Designing an antibody Fv against a DUF4145 domain-containing protein

The target was a DUF4145 domain-containing protein from Arsenophonus apicola: MTLPTEDMPEDVKVNYLEAASIYKKSPRGAAVLLRLALQKLCKHLGGDGDNINDDLKKLADKDILSKTLVKVADTIRITGNNAIHPGIIDDRDVDDIAIKLFDFLNIIVRQAITEPKEIKSLYDSK

The starting Fv, numbered sequentially along each chain, was: VH: EVQLVQSGAEVKKPGESLKISCKGSGYSYNNRLIGWVRQMPGEGLEWLGIIPPVDTLTKYSPSFQGQVTISVDKSINTAYLHWSSLKASDTAMYFCARVTLAREKGKLHFDRLDPWGQGTLVTVSS VL: EIQMTQSPSTLSASVGDRVTITCRASQSISNLLAWYQQKPGKAPKLLIYKASTLQSGVPSRFSASGSGTEFTLTISGLQPDDFATYYCQQLRKLPFAFGQGTKVEIK

Here is the predicted structure of the unmutated complex.
Amino acid sequence: MTLPTEDMPEDVKVNYLEAASIYKKSPRGAAVLLRLALQKLCKHLGGDGDNINDDLKKLADKDILSKTLVKVADTIRITGNNAIHPGIIDDRDVDDIAIKLFDFLNIIVRQAITEPKEIKSLYDSK
Amino acid sequence: EVQLVQSGAEVKKPGESLKISCKGSGYSYNNRLIGWVRQMPGEGLEWLGIIPPVDTLTKYSPSFQGQVTISVDKSINTAYLHWSSLKASDTAMYFCARVTLAREKGKLHFDRLDPWGQGTLVTVSS
Amino acid sequence: EIQMTQSPSTLSASVGDRVTITCRASQSISNLLAWYQQKPGKAPKLLIYKASTLQSGVPSRFSASGSGTEFTLTISGLQPDDFATYYCQQLRKLPFAFGQGTKVEIK
């Protein structure tokens, strides 16, 4: 399980770290907290904070996230018709989705916050 | 495939305004920095400027500062080059190109222009 | 601002020749130099970046070397498709200046 990237917003990071602390005892509980973290992160980036799928598509349409990342979210069942929703019992792969959510949150923060900051720093030095 | 498609050729008179466009498709969200390059008839390539990162000022070549405005509409992934009052000396071919980033040893660099738009010929004559 | 100087300005060569084009920077640009090919009426095409890295799809007869202030582009076994104008560009510091170009013509 990966540490949260430095640029993760504080309210997102709180949910990320709580999920990490309970993951081994309750992967389902961790997945709930991680989906909440993802909703908060989407809202921070300009989404509505209501529907992860709609927000990810909206952010990709604005070029805040890559369209490839939206496809990844569907493939790993964060979004789409086969998505695993914490709180609706589908025990198959809850552990796996929780692990993938940890990574997915960090990837979003890198794409949407960290890389733009690095590009700005590079631009300013030129 | 990554493409930059520019608006069509323009024939204008001195004093008229003009806005030419460069629409991008199929590239990575993180490589959306667009540079503009001028080529006067029978001459070499000249750097004009680059679309800046968020919350920064456009950096132009000194000879173009105040002569032309670079802007972007991110909602339609389109960069613009805008003259408020054209001069005969603005007659040239104008290219847009993606300023591509690479990461080496954890550090980002601008290291190439690729791809290029097809060019927009601007003719300004009385 | 960094000035880029290309030599020669014009070069006459025959198919099969080995040609070398030189680009000099007014101050060190490390390896942040790209080479482009341009044919009349067309957009420039990337050949080489980071001084020596060959762009995908570019024939292996193109090679380049250099670091700091002196850079070379070499075409080994010149082909009819290679008669064009070549530009270097530094990407170390804005404005990302180009060399003045080298026209490679049929002898």

All structures and binding outcomes here were predictions, with no experimental measurements behind them.

1. The first mutant carried light-chain S30D, at a CDR-L1 serine with no stable target contact. Swapping in aspartate left an about equally good predicted binder, so the starting design remained the current lead. The aspartate found no partner either, probably lying too far away for its charge to matter.

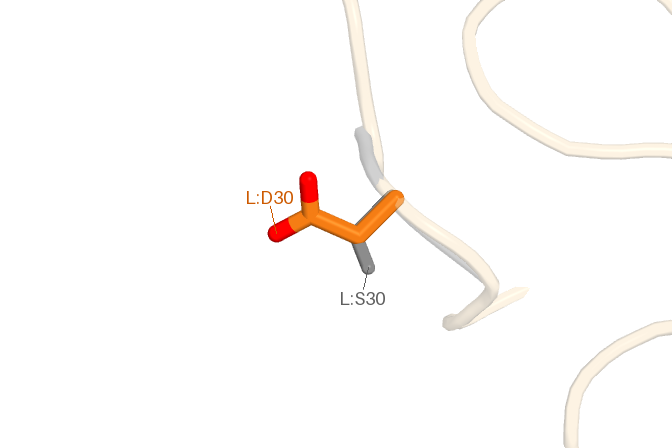
Light-chain S30D, with the old side chain gray and the new one orange; target residues, blue in close-ups, were too distant to draw. In every panel, a dashed line is a polar contact in that particular model; the text counts only contacts that most of the models share.

2. Light-chain N31S changed the next CDR-L1 residue, which also lacked a lasting contact. Built from the current lead, this mutant was predicted to be neither stronger nor weaker and was not kept. The serine likewise stayed clear of the target.

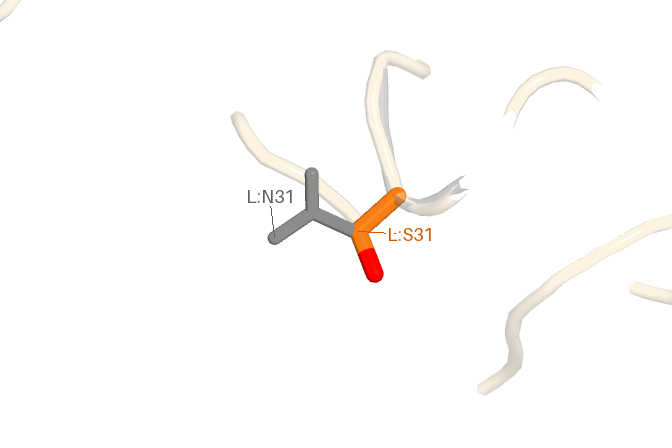
Light-chain N31S, with the old binder overlaid on the new pose and no target residue near enough to draw.

3. Heavy-chain N30H replaced a CDR-H1 asparagine that hydrogen-bonded to target E115. With histidine there, computed affinity held steady, and the current lead stayed. The ring lay against target Q111 instead, perhaps trading one modest contact for another.

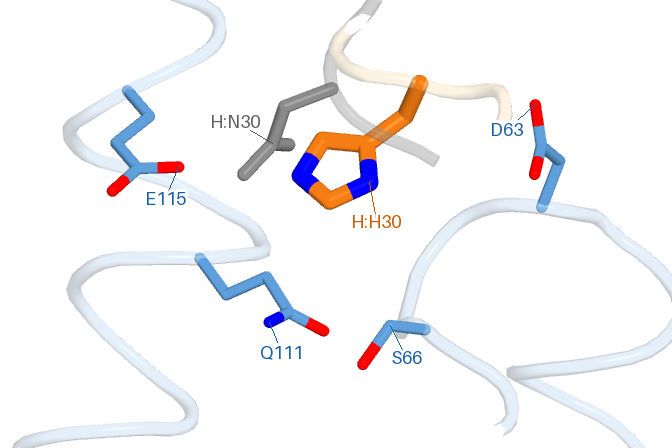
Heavy-chain N30H with target D63, S66, Q111 and E115.

4. Heavy-chain P52V+K59I came together with light-chain L32Y. Both CDR-H2 residues had rested against target Y123, the lysine also hydrogen-bonding to it, while the CDR-L1 leucine grazed target K126. In the predictions, the combination appeared to compromise binding severely and was dropped. No reliable bound structure emerged, so the contacts could not explain the loss or single out a mutation.

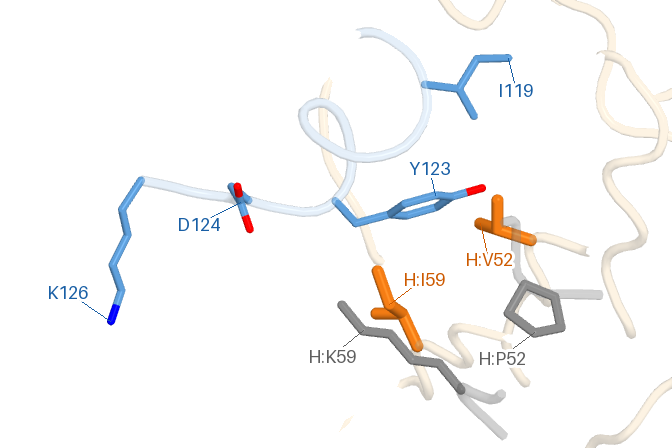
Heavy-chain P52V+K59I with target I119, Y123, D124 and K126.

5. Heavy-chain F110L shrank a CDR-H3 residue that touched target L122, Y123 and K126. The swap left predicted binding about the same and was not retained. Leucine still reached target L122 and K126, and light-chain L91 and F96 picked up contacts with the latter. The aromatic ring thus seemed dispensable.

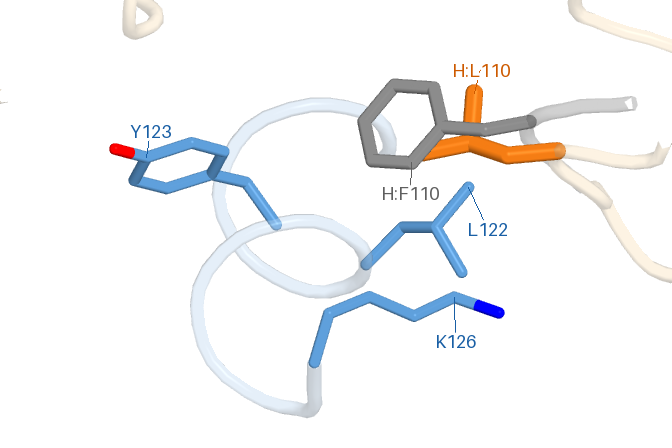
Heavy-chain F110L with target L122, Y123 and K126.

6. Heavy-chain L108R put a charge where a CDR-H3 leucine lay against E118 and I119 on a target helix. Compared with the current lead, this mutant was the weaker predicted binder and was discarded. Its placement on the target was uncertain, so new contacts could not be assigned. Possibly the site needed nonpolar packing more than a charge partner for the glutamate.

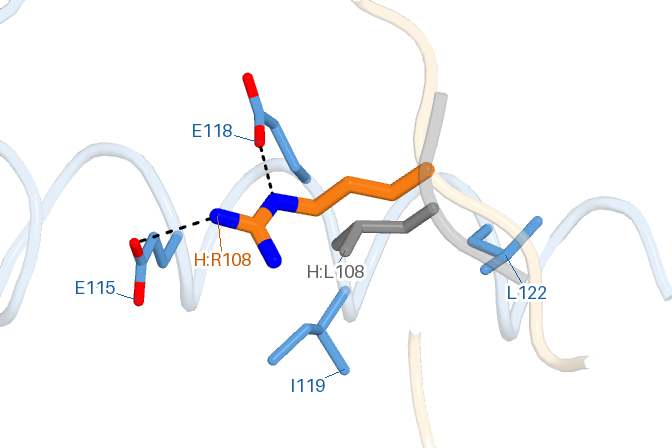
Heavy-chain L108R with target E115, E118, I119 and L122.

7. Heavy-chain P53F replaced a CDR-H2 proline nestled against target I119, K120 and Y123. With phenylalanine in place, expected affinity held steady, and the current lead stood. The ring made no lasting contact, but heavy-chain L33 and the backbone of heavy-chain I50 gained interactions with target Y123, which may have compensated.

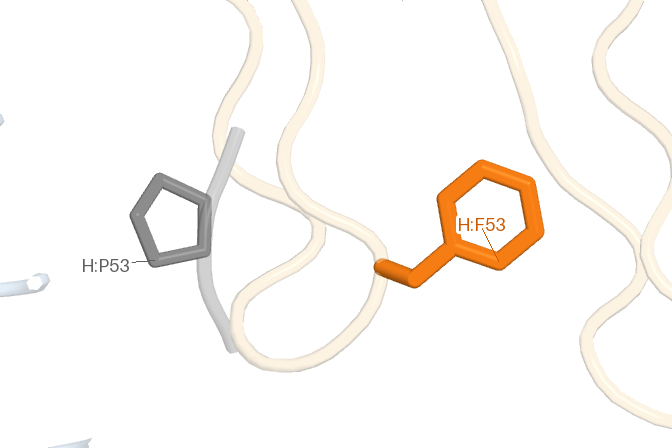
Heavy-chain P53F, with the old binder overlaid on the new pose and no target residue near enough to draw.

8. Heavy-chain P52N+T100V was combined with light-chain K93R. The proline had contacted target Y123, the CDR-H3 threonine had no stable partner, and the CDR-L3 lysine only brushed target K126. The set appeared to boost modelled binding and became the current lead. Heavy-chain N52 hydrogen-bonded through its backbone to target Y123, light-chain R93 lay along target S125 and K126, and heavy-chain V100 remained out of contact. Heavy-chain L57 also took over packing against target K120 and Y123 from heavy-chain P53, and heavy-chain K74 bonded to the backbone of target K62. This resettling may have helped, but no mutation could be credited alone.

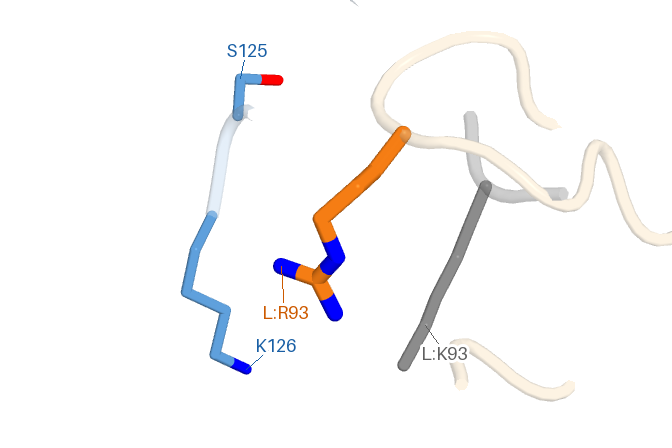
Light-chain K93R with target S125 and K126.

9. Heavy-chain P53R changed a proline that, in the current lead, no longer held the target. Swapping in arginine gave a much stronger predicted binder, which became the current lead. The arginine formed a salt bridge with target loop residue D63, while heavy-chain R32 exchanged its own bridge to that aspartate for a bond to its backbone. Heavy-chain Y29 gained a hydrogen bond to target E115, and heavy-chain L33 met target Y123. Length and positive charge probably let arginine engage a partner that proline and phenylalanine could not.

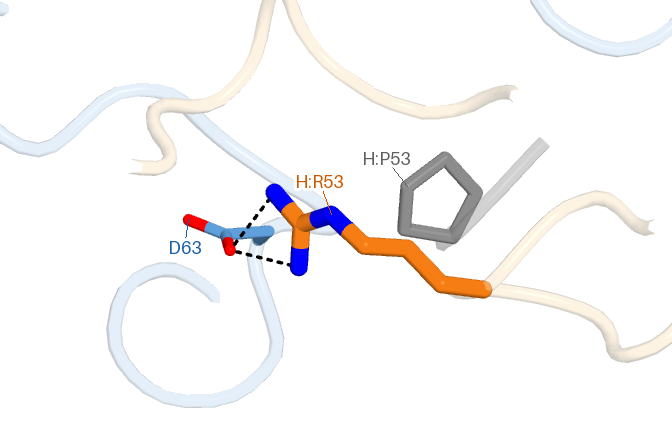
Heavy-chain P53R with target D63.

10. Next came heavy-chain S28N+L33V+K59M. The serine had grazed target D63, the leucine had touched target I119 and Y123, and the lysine had held target Y123 and formed a salt bridge with target D124. Against the current lead, this mutant was by far the weaker predicted binder and was rejected. Asparagine and valine made no stable contacts, and methionine kept only the packing against target Y123. Valine may have been too short to reach the helix, though its effect was not isolated.

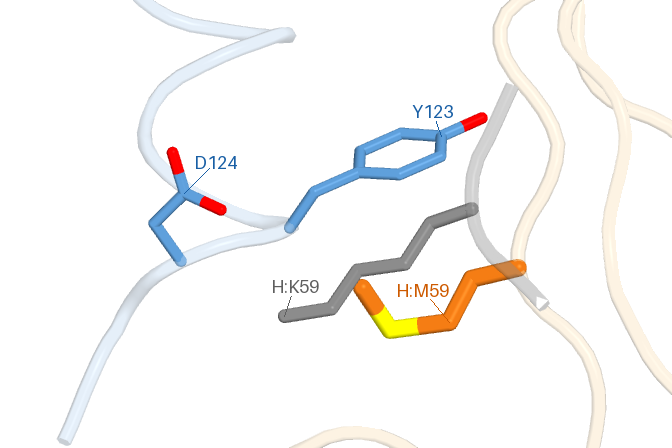
Heavy-chain K59M with target Y123 and D124.

11. Heavy-chain S28L+R32M+R103H changed the same serine and two arginines. Heavy-chain R32 had bonded to the backbone of target D63, and heavy-chain R103 had paired with target E118 while lying near the like charge of target R110. With these mutations, computed affinity fell sharply, and the current lead stayed. Leucine found no partner, methionine leaned on target I119, and histidine hydrogen-bonded to target R110. Losing the arginines' polar contacts was a plausible cause, but the blame could not be divided.

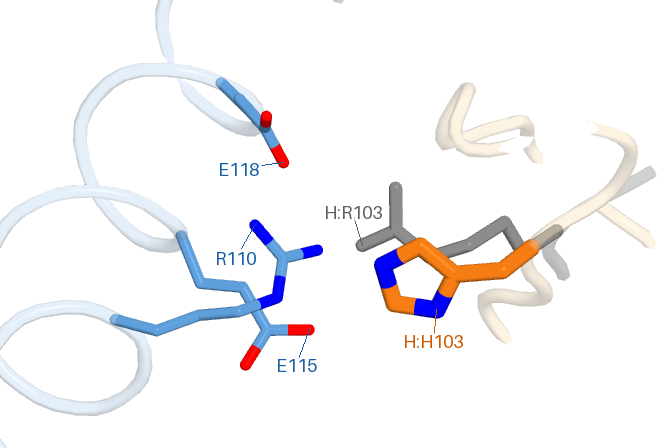
Heavy-chain R103H with target R110, E115 and E118.

12. Heavy-chain R32W+L57D+R103D replaced those same partners of target D63 and E118, plus the leucine lying against target K120 and Y123. The combination appeared to weaken predicted binding greatly and was discarded. Tryptophan contacted target P116 and I119, while heavy-chain D57 and D103 formed salt bridges with target K120 and R110, respectively. These gains may have been outweighed by the lost arginine contacts, repulsion between heavy-chain D103 and target E115, or reduced packing by heavy-chain Y29 and L33.

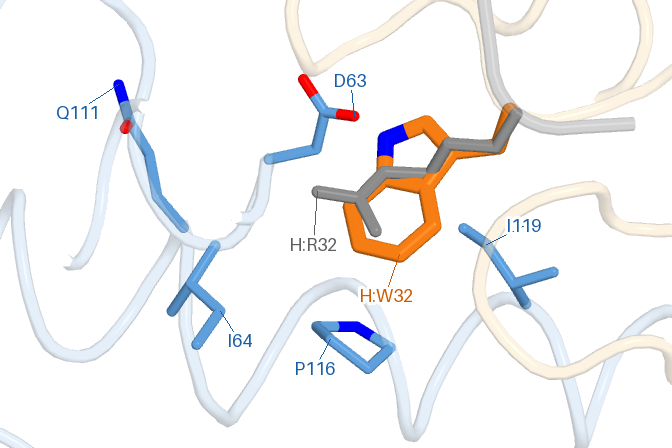
Heavy-chain R32W with target D63, I64, Q111, P116 and I119.

13. Heavy-chain V54N altered a CDR-H2 valine that sat against target D63. Swapping in asparagine left a weaker predicted binder, so valine stayed. The new residue hydrogen-bonded to the backbone of target D63, while heavy-chain R32 lost that bond and paired with target E115. Heavy-chain L33 and L108 also lost some packing. The new bond seemed to displace an existing one and unsettle the interface.

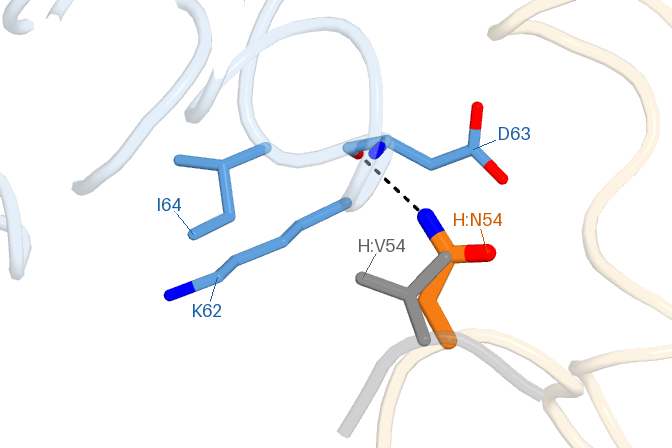
Heavy-chain V54N with target K62, D63 and I64.

14. Light-chain R92G removed a CDR-L3 side chain that only skimmed target S125 and K126. The mutant was computed to be neither stronger nor weaker than the current lead and was not adopted. Glycine made no persistent contact, suggesting that the arginine had contributed little.

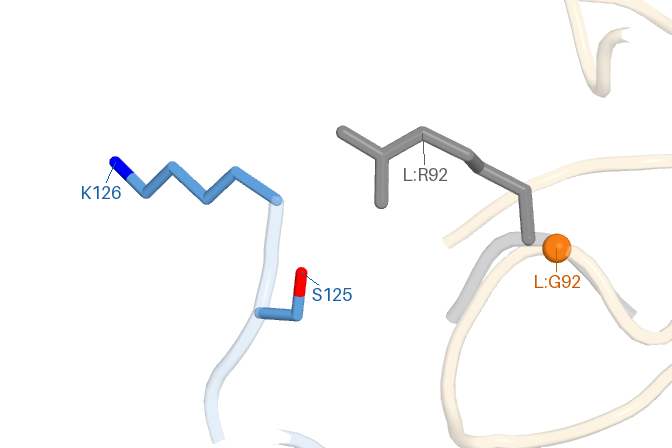
Light-chain R92G with target S125 and K126.

15. Heavy-chain K59F replaced the lysine that lay against target Y123, bonded to its backbone and paired with target D124. With phenylalanine there, predicted affinity held steady, and the current lead was kept. Only the packing against target Y123 survived, so the polar contacts seemed replaceable, at least by an aromatic ring. This cautioned against blaming their loss alone for mutants 4 and 10.

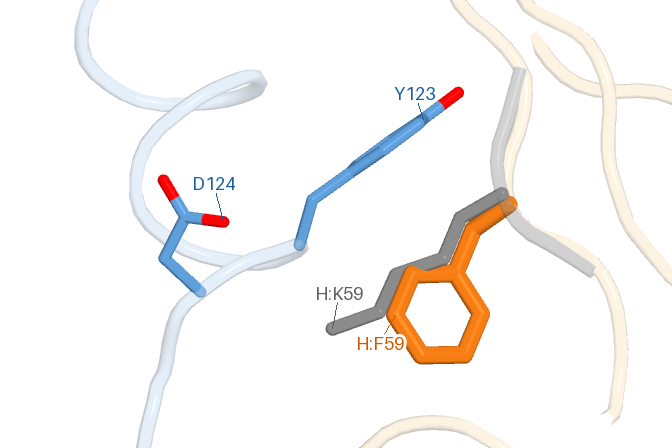
Heavy-chain K59F with target Y123 and D124.

16. Heavy-chain L108I exchanged the leucine touching target E118, I119 and L122 for its isomer. In the predictions, the mutation appeared neutral and was not carried forward. Isoleucine kept the same partners. Together with the arginine mutant, this suggested that nonpolar character mattered more here than exact branching.

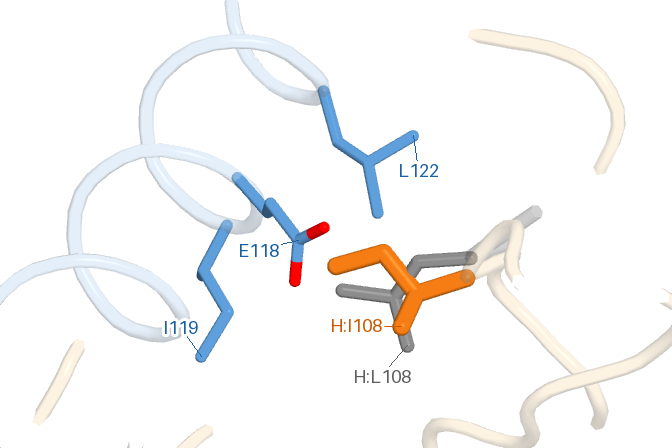
Heavy-chain L108I with target E118, I119 and L122.

The best design overall was mutant 9, which carried heavy-chain P52N+P53R+T100V and light-chain K93R. It had a confidently modelled interface and was predicted to bind far better than the starting Fv.

Its sequence was: VH: EVQLVQSGAEVKKPGESLKISCKGSGYSYNNRLIGWVRQMPGEGLEWLGIINRVDTLTKYSPSFQGQVTISVDKSINTAYLHWSSLKASDTAMYFCARVVLAREKGKLHFDRLDPWGQGTLVTVSS VL: EIQMTQSPSTLSASVGDRVTITCRASQSISNLLAWYQQKPGKAPKLLIYKASTLQSGVPSRFSASGSGTEFTLTISGLQPDDFATYYCQQLRRLPFAFGQGTKVEIK

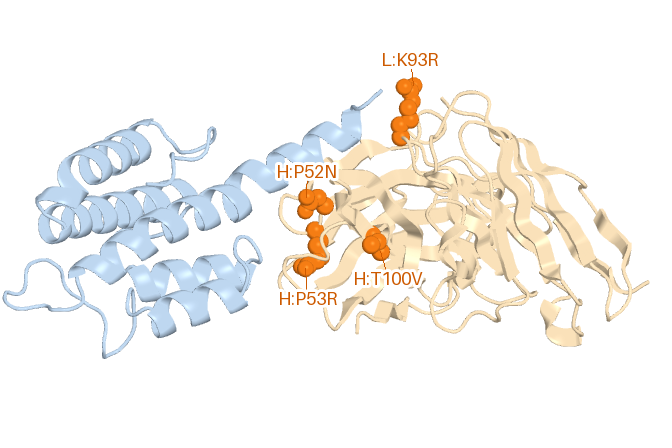
The final complex, with the target pale blue, the binder pale orange and side chains that differed from the start as orange spheres.

At the target loop around D63, the predictions favored arginine at heavy-chain 53, the only single mutation that improved on a lead, and valine over asparagine at heavy-chain 54. Heavy-chain R32 held that loop's backbone, while heavy-chain Y29, never mutated, spanned target I64 to S66, Q111 and E115.

Along the target helix from E118 to Y123, they favored nonpolar packing, supplied by heavy-chain L33, I50, L57, L101, L108 and F110, with heavy-chain R103 pairing with target E118. Isoleucine served at heavy-chain 108, leucine at heavy-chain 110 in the starting design, and phenylalanine at heavy-chain 59. Heavy-chain N52 and V100 and light-chain R93 were supported only as a set, and the mutations at light-chain 30, 31 and 92 mattered little.

The predictions argued against arginine at heavy-chain 108 and against the combinations that shortened heavy-chain L33, replaced heavy-chain R32 and R103 together, or joined heavy-chain P52V+K59I to light-chain L32Y. Overall, they favored a binder that offered target D63 a long, positively charged side chain while keeping its nonpolar hold on the helix.